# A nanobody against a TusA family sulfurtransferase

A lone tryptophan sits on a helix of the target, a sulfurtransferase TusA family protein from Actinomycetes. It belongs to a largely nonpolar patch, bordered by charged side chains, that the CDR3 loop of a 123-residue nanobody covers. All structures and binding effects here are computed rather than measured.

Target sequence: MNLELDCRGLLCPLPVIKLAKALPTVAVGDTVTVLADDPAAATDIAAWCRMRAQELVSAAENTYVVRRLS

Starting nanobody: EVQLVESGGGVVQPGGSLRLSCAASGFTLSTYSLYWYRQAAGIERELIASIPSGGSTYYVDSVKGRFTISRDNSENTMYLQMNSLRAEDTGLYYCAAFRFGLSPDPDDYEFYWGQGTLVTVSS

Computed backbone of the complex, before any changes:
Amino acid sequence: MNLELDCRGLLCPLPVIKLAKALPTVAVGDTVTVLADDPAAATDIAAWCRMRAQELVSAAENTYVVRRLS
Amino acid sequence: EVQLVESGGGVVQPGGSLRLSCAASGFTLSTYSLYWYRQAAGIERELIASIPSGGSTYYVDSVKGRFTISRDNSENTMYLQMNSLRAEDTGLYYCAAFRFGLSPDPDDYEFYWGQGTLVTVSS
Repeated sequence: MNLELDCRGLLCPLPVIKLAKALPTVAVGDTVTVLADDPAAATDIAAWCRMRAQELVSAAENTYVVRRLS
Repeated sequence: EVQLVESGGGVVQPGGSLRLSCAASGFTLSTYSLYWYRQAAGIERELIASIPSGGSTYYVDSVKGRFTISRDNSENTMYLQMNSLRAEDTGLYYCAAFRFGLSPDPDDYEFYWGQGTLVTVSS
């Protein structure tokens, strides 16, 4: 199952905050895709995944796929 | 009381330099992701540089090579050194600081903005 969050037009740290709120709403093993055009979002999302032990599956051209591991 | 206070803005000629400061009180900058944004008249705020907690510095292309973001933990202050200033750099400059808390609660985060310091580049 894949949930998509459209965070384009939002300034950091809003995309990573929305990701943090959304990931618990999907099942373990499912993904959330974040669309964000603020270039700092890549760094914020990667740091959040490390901090919370979740998987950053891919990160490319304003699209970030995160899998819930716990 | 938690505050971020920007200073160092002013009027400068094209090609000139300014150094902006962002002083934190009530919290310690060293564990936060730190950002500089600017806002020109009639446009939305845009990111120009960041120092993420535990990551590499980032600059947007329009300032890369001209601006340098840095952090001085002993003074609890972030800086933006701006060289080779252009008229398009005119705007209100804001610093911001962000950190998630230690708990897994997604509402457990801290985010602070400063009030801005004005930079005017004109001949």

Numbering runs sequentially along each chain and follows no antibody scheme. At the start, binder Phe100 lies against that tryptophan, Trp48, and against target Val16, Ile17, Ala20 and Met51. Binder Phe98 and Phe111 meet target Pro13, and binder Asp107 forms a salt bridge with target Lys21. Outside CDR3, binder Tyr35 and Tyr37 hydrogen-bond to target Asp44 and Asp38, respectively, while CDR2 rests near target Pro39 and Thr43. Each step is made from the running best and compared with it.

## Around the target's Pro13

Step 1 is the variant with Pro52 to His in CDR2 and Phe111 to Trp in CDR3. Predicted verdict: a roughly equivalent binder. His52 keeps the proline's contact with target Thr43 and adds Ala47, while Trp111 extends from target Pro13 to Leu14 and Ile17. The larger rings touch more of the target to no evident benefit, so the starting design remains the running best.

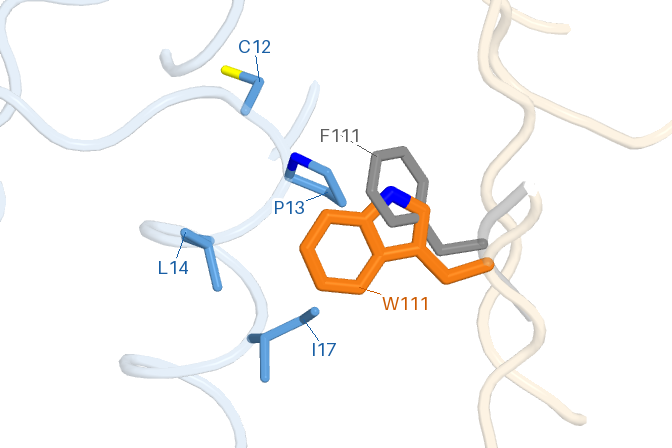
Phe111 to Trp, with the old side chain in gray, the new one in orange, and target Cys12, Pro13, Leu14 and Ile17 in blue. These views use one predicted model apiece and draw its polar contacts as dashes; the text counts only contacts that most of the models share.

In step 2, Phe111 to His is predicted to enhance affinity. The smaller, more polar ring still rests on target Pro13, and the differences appear elsewhere in CDR3. Binder Tyr109 gains a hydrogen bond to target Trp48, and Phe100 trades target Ala20 for Ala47. Binder Pro104 settles against target Arg52 as Ser103 loses its backbone hydrogen bond to that residue. The gain may come from this reseating of the loop. His111 is carried forward.

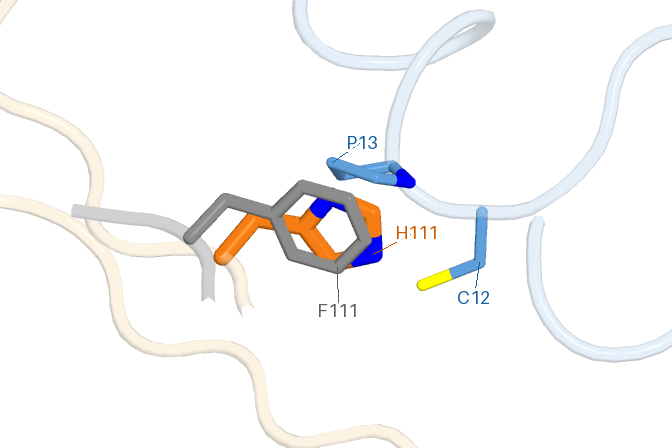
Phe111 to His beside target Cys12 and Pro13.

## CDR3 across the target's helices

Step 3, a quick pass on Phe98 to Ser with Phe100 to Tyr: the pair seems to hurt predicted binding severely. In the running best, Phe98 covers target Cys12, Pro13, Val16 and Asp44, and Phe100 fits among target Val16, Ala47, Trp48 and Met51. The variant has no reliable placement on the target. Removing one ring and making the other more polar probably disrupts this hydrophobic center, and both phenylalanines stay.

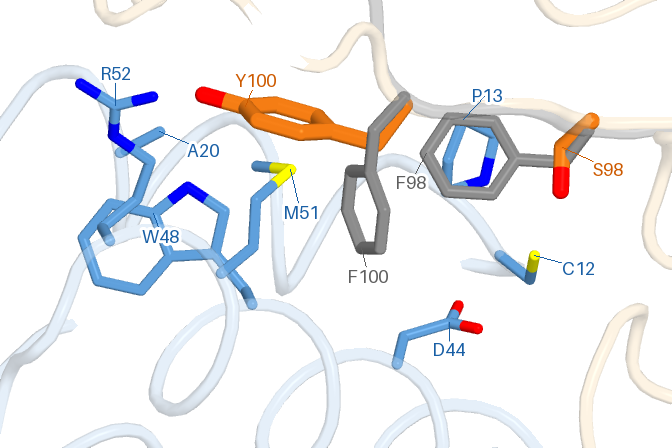
Phe98 to Ser and Phe100 to Tyr, laid onto the earlier design's pose, among target residues including Pro13, Asp44, Trp48 and Met51.

Step 4 enters Pro52 to Ser with Tyr109 to Phe. Computed verdict: an impaired binder. Neither proline nor serine at binder position 52 holds a steady contact here. Phe109 lacks the hydroxyl for the hydrogen bond to target Trp48 and lies against Ile17 instead, while binder Ser103 regains its bond to target Arg52. The missing hydroxyl is a plausible cost, though replacing the proline could also loosen CDR2. Neither mutation is kept.

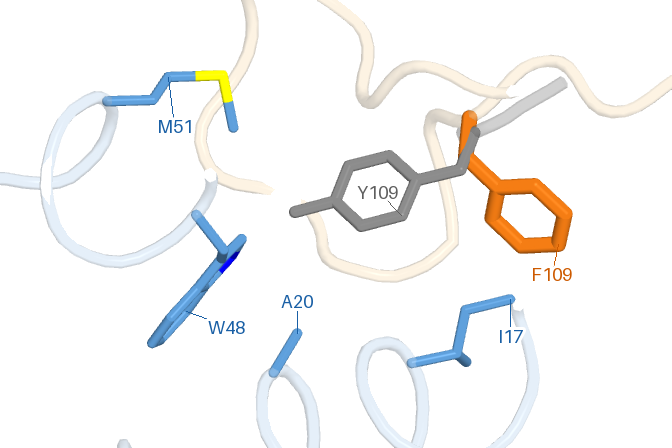
Tyr109 to Phe near target Ile17, Ala20, Trp48 and Met51.

In step 5, Phe100 to Leu with Tyr109 to Pro is a strongly affinity-reducing change in the modelled complex. Both original rings touch target Trp48, and without them no convincing binding mode emerges. Leucine offers no flat aromatic face and proline restricts the backbone, so either could be responsible. The pair is dropped.

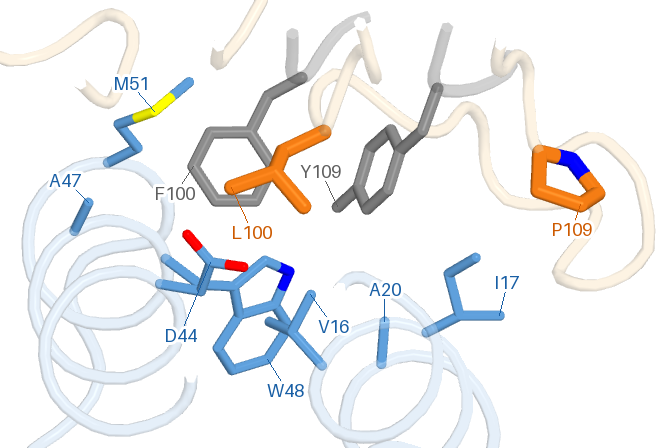
Phe100 to Leu and Tyr109 to Pro, with target residues including Val16, Ile17, Trp48 and Met51.

Step 6, a brief look at Pro106 to Glu: modelled binding suffers badly. The proline lies against target Ala20 and Lys21, whereas the glutamate variant cannot be placed with confidence. An acid beside a lysine might look attractive, but the compact nonpolar ring and its hold on the loop's shape probably matter more. Pro106 stays.

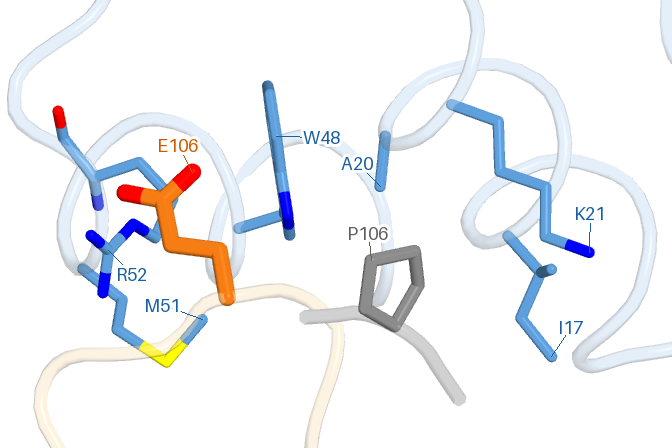
Pro106 to Glu, overlaid on the earlier design's pose, with target residues including Ile17, Ala20 and Lys21.

Step 7 is the entry for Phe100 to Tyr alone. Predicted verdict: a greatly impaired binder. The fit against target Val16, Ala47, Trp48 and Met51 gives way to an uncertain pose. Tyrosine adds only a hydroxyl, which suggests that this pocket lacks either the room or a polar partner for it. This mutation could by itself account for the loss in step 3, and it is discarded.

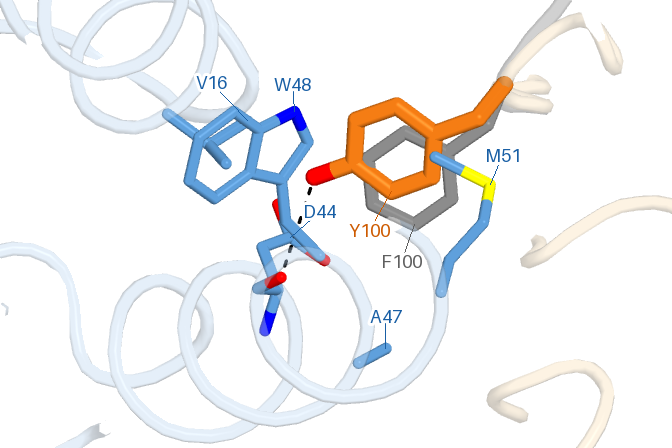
Phe100 to Tyr among target Val16, Asp44, Ala47, Trp48 and Met51.

## The polar contacts and flanking rings

In step 8, Tyr35 to Phe in CDR1 with Asp107 to Pro in CDR3 is expected to reduce affinity sharply. Tyr35 touches target Cys12 and Ala40 and hydrogen-bonds to Asp44, while Asp107 pairs with target Lys21. The mutations remove both the hydroxyl and the charge, and no dependable complex results. Their separate costs are unknown, and neither is retained.

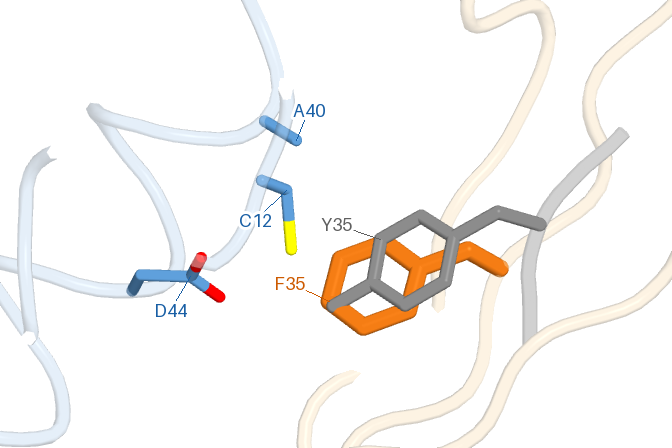
Tyr35 to Phe beside target Cys12, Ala40 and Asp44.

Step 9, a quick pass on Asp107 to Tyr: it seems to hurt computed binding. Tyrosine still leans on target Lys21 but cannot form the salt bridge. Elsewhere, binder Phe100 shifts from target Ala47 back to Ala20, Pro104 leaves target Arg52, and Tyr109 loses its bond to target Trp48. A negative charge appears to suit this edge better than a bulky ring, so Asp107 stays.

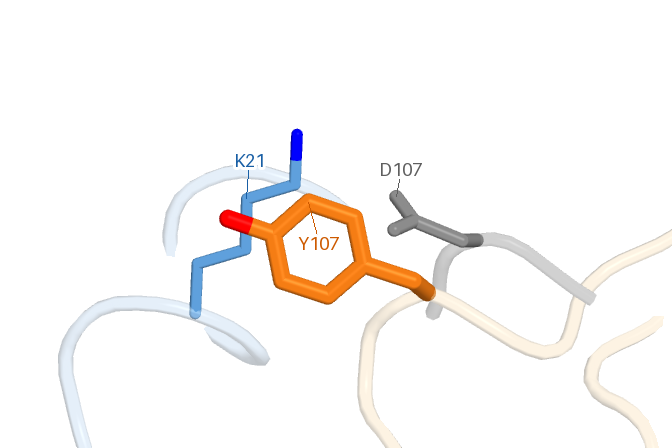
Asp107 to Tyr next to target Lys21.

Step 10 enters Tyr109 to Ile. Modelled verdict: an impaired binder. The tyrosine both touches and hydrogen-bonds to target Trp48, while the isoleucine variant has no well-defined position on the target. Taken with step 4, this suggests that hydrophobicity alone is not enough at binder position 109. The running best is unchanged.

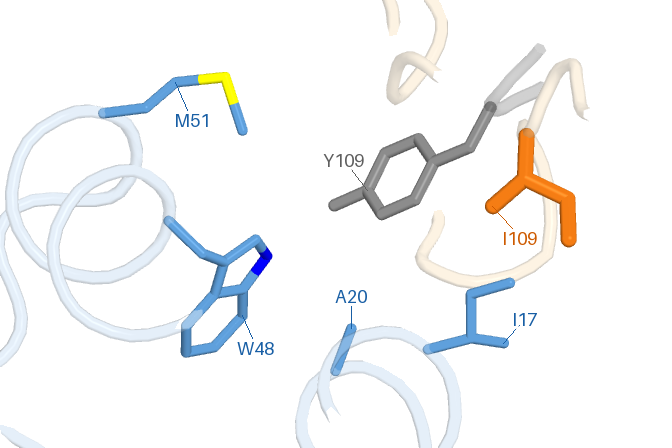
Tyr109 to Ile with target Ile17, Ala20, Trp48 and Met51.

In step 11, Tyr58 to Trp in CDR2 with His111 to Ile lowers predicted affinity. Each original ring rests on a target proline, Tyr58 on Pro39 and His111 on Pro13, and the variant's pose is too uncertain to show what replaces those contacts. Aromatic faces often pair well with proline, so isoleucine may be a poor substitute, or tryptophan may be too large. Both are set aside.

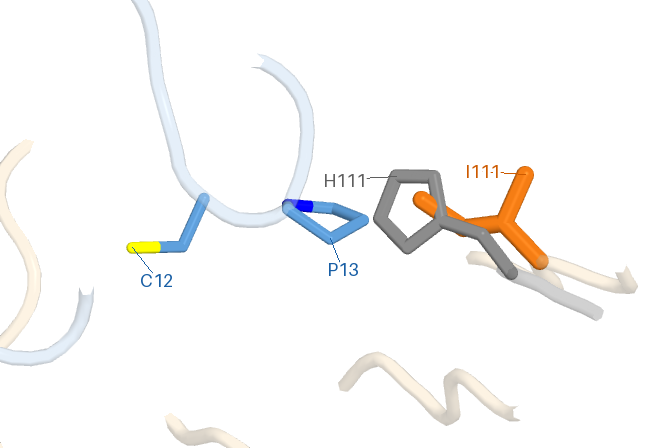
His111 to Ile near target Cys12 and Pro13.

Step 12, a short check of Tyr35 to Trp with Tyr109 to Phe: computed binding falls steeply. Both hydroxyls disappear, the former partners of target Asp44 and Trp48, and no trustworthy pose remains. The indole may also crowd target Cys12 and Ala40. Phe109 accompanies a smaller loss in step 4, which casts suspicion on Trp35 without isolating it. Both tyrosines stay.

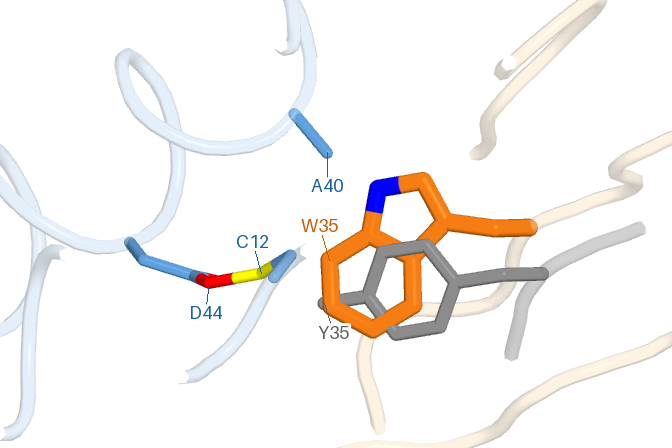
Tyr35 to Trp with target Cys12, Ala40 and Asp44.

Step 13 is the entry for Tyr35 to Ala. Predicted verdict: a much weaker binder. The variant finds no clear seat on the target. A methyl group cannot hydrogen-bond to target Asp44 and is unlikely to fill the space by Cys12 and Ala40. This single mutation points to Tyr35 as an anchor, though it does not separate the value of the ring from that of the hydroxyl. It is not kept.

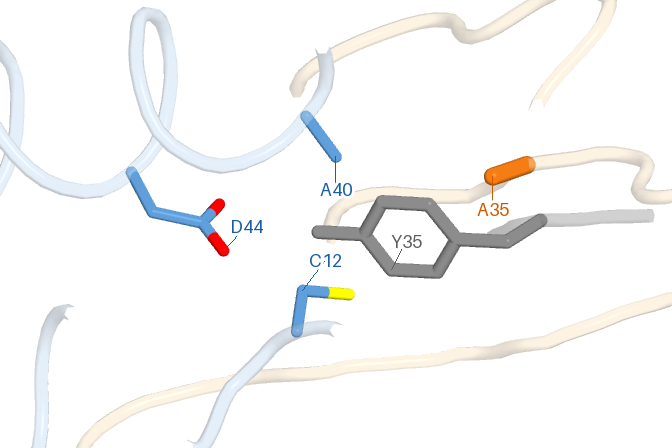
Tyr35 to Ala facing target Cys12, Ala40 and Asp44.

## CDR2 and the target from Pro39 to Arg50

In step 14, Ser50 to Asp in CDR2 with Pro104 to Gly in CDR3 is a strongly affinity-enhancing change in the modelled complex. Binder Ser50 has no stable partner, whereas Asp50 touches target Thr43 and hydrogen-bonds to it, as suits a carboxylate near a hydroxyl. Gly104 only grazes target Arg52, where the proline had rested.

The wider interface shifts too. Binder Tyr35 now also presses against target Asp44, and Phe100 gives up target Ala47 for Ile17 and Ala20. Binder Tyr37 leaves target Leu11, and Tyr109 loses its hydrogen bond to target Trp48, so that bond appears dispensable. The new polar contact, a more flexible CDR3 or both may explain the gain. The two mutations enter the running best together.

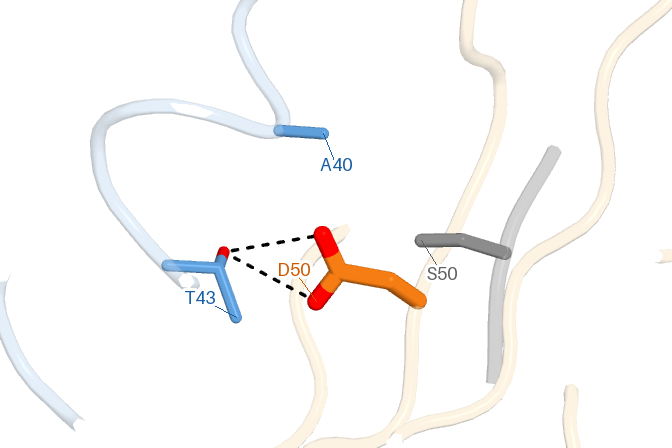
Ser50 to Asp beside target Ala40 and Thr43.

Step 15, a quick pass on Tyr58 to Val with Phe98 to Met: the pair seems very damaging to predicted binding. Val58 loses the tyrosine's contact with target Pro39 and merely brushes Thr43. Phe98 now covers target Pro13, Val16 and Ile17, whereas Met98 meets Pro13 and Asp44. Binder Phe100 also loses target Ala20, and framework Trp113 loses target Leu11. Thinner nonpolar packing is the likely cost, and neither mutation is kept.

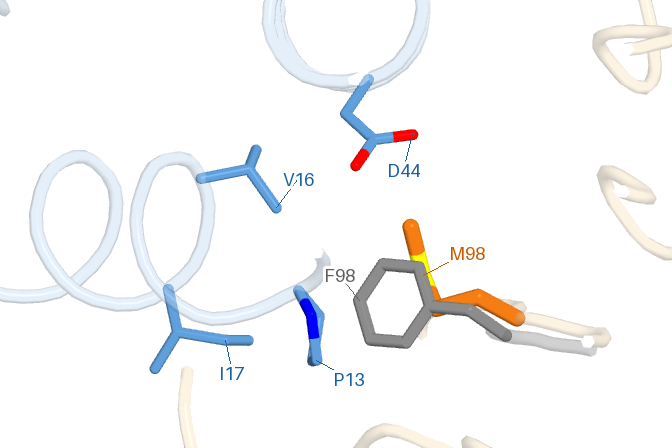
Phe98 to Met among target Pro13, Val16, Ile17 and Asp44.

Step 16 enters Tyr58 to His with Tyr109 to Thr. Computed verdict: a severely impaired binder. In the running best, these tyrosines lie on target Pro39 and Ile17, respectively. Smaller polar side chains may cover those surfaces poorly, but the variant yields no reliable structure in which to check this. Both tyrosines remain.

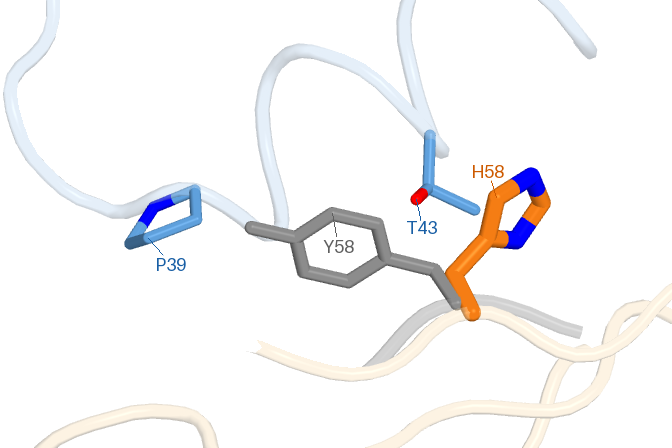
Tyr58 to His, placed onto the earlier design's pose, with target Pro39 and Thr43.

In step 17, Gly54 to Arg in CDR2 raises predicted affinity. The glycine scarcely reaches target Arg50, while Arg54 makes a backbone hydrogen bond with it. Elsewhere, binder Phe98 loses its contact with target Ile17. Two arginines offer no charge attraction, so the benefit may come from a less flexible backbone that is better positioned for the bond. Arg54 joins the running best.

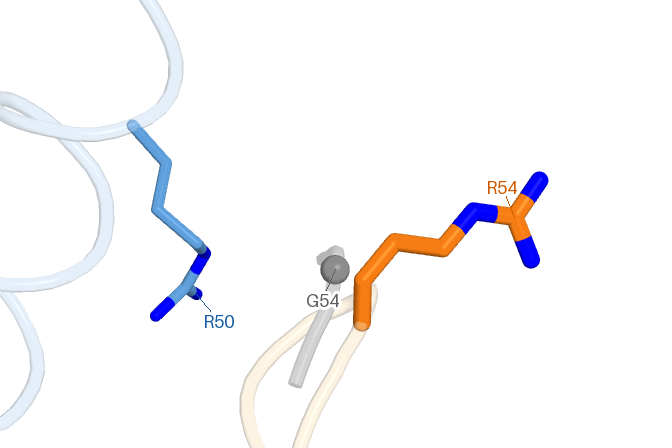
Gly54 to Arg next to target Arg50.

## The whole interface

The overall best design carries Ser50 to Asp, Gly54 to Arg, Pro104 to Gly and Phe111 to His. It is predicted to bind far better than the starting nanobody, and its interface is modelled with confidence.

Final nanobody: EVQLVESGGGVVQPGGSLRLSCAASGFTLSTYSLYWYRQAAGIERELIADIPSRGSTYYVDSVKGRFTISRDNSENTMYLQMNSLRAEDTGLYYCAAFRFGLSGDPDDYEHYWGQGTLVTVSS

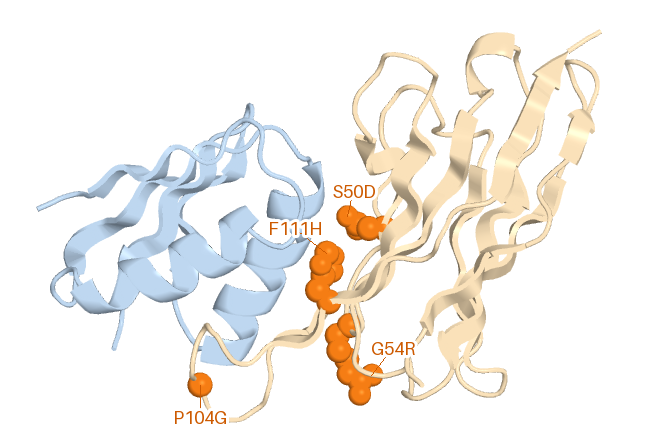
The final complex, with the target in pale blue, the binder in pale orange and the side chains that differ from the start as orange spheres.

The predictions favor an aromatic center, with binder Phe100 in the nonpolar pocket beside target Trp48 and binder Tyr35 bonded to target Asp44. They also favor Phe98 over target Pro13 and Val16 and Tyr58 on target Pro39, although that evidence comes only from paired mutations. Framework Tyr37, Leu47 and Trp113 contribute contacts but are untested.

Around this center, CDR3 does best with rigid Pro106 and acidic Asp107 at target Lys21, Tyr109 on target Ile17, and the small His111 ring on target Pro13. CDR2 has room for added hydrogen bonds: Asp50 to target Thr43, favored together with Gly104, and a backbone bond between Arg54 and target Arg50.

The predictions argue against a hydroxyl on binder Phe100, a truncated Tyr35, a glutamate at 106, an aliphatic replacement for Tyr109 and the loss of the charge at 107. They favor keeping the central rings intact and refining the polar fit at the rim.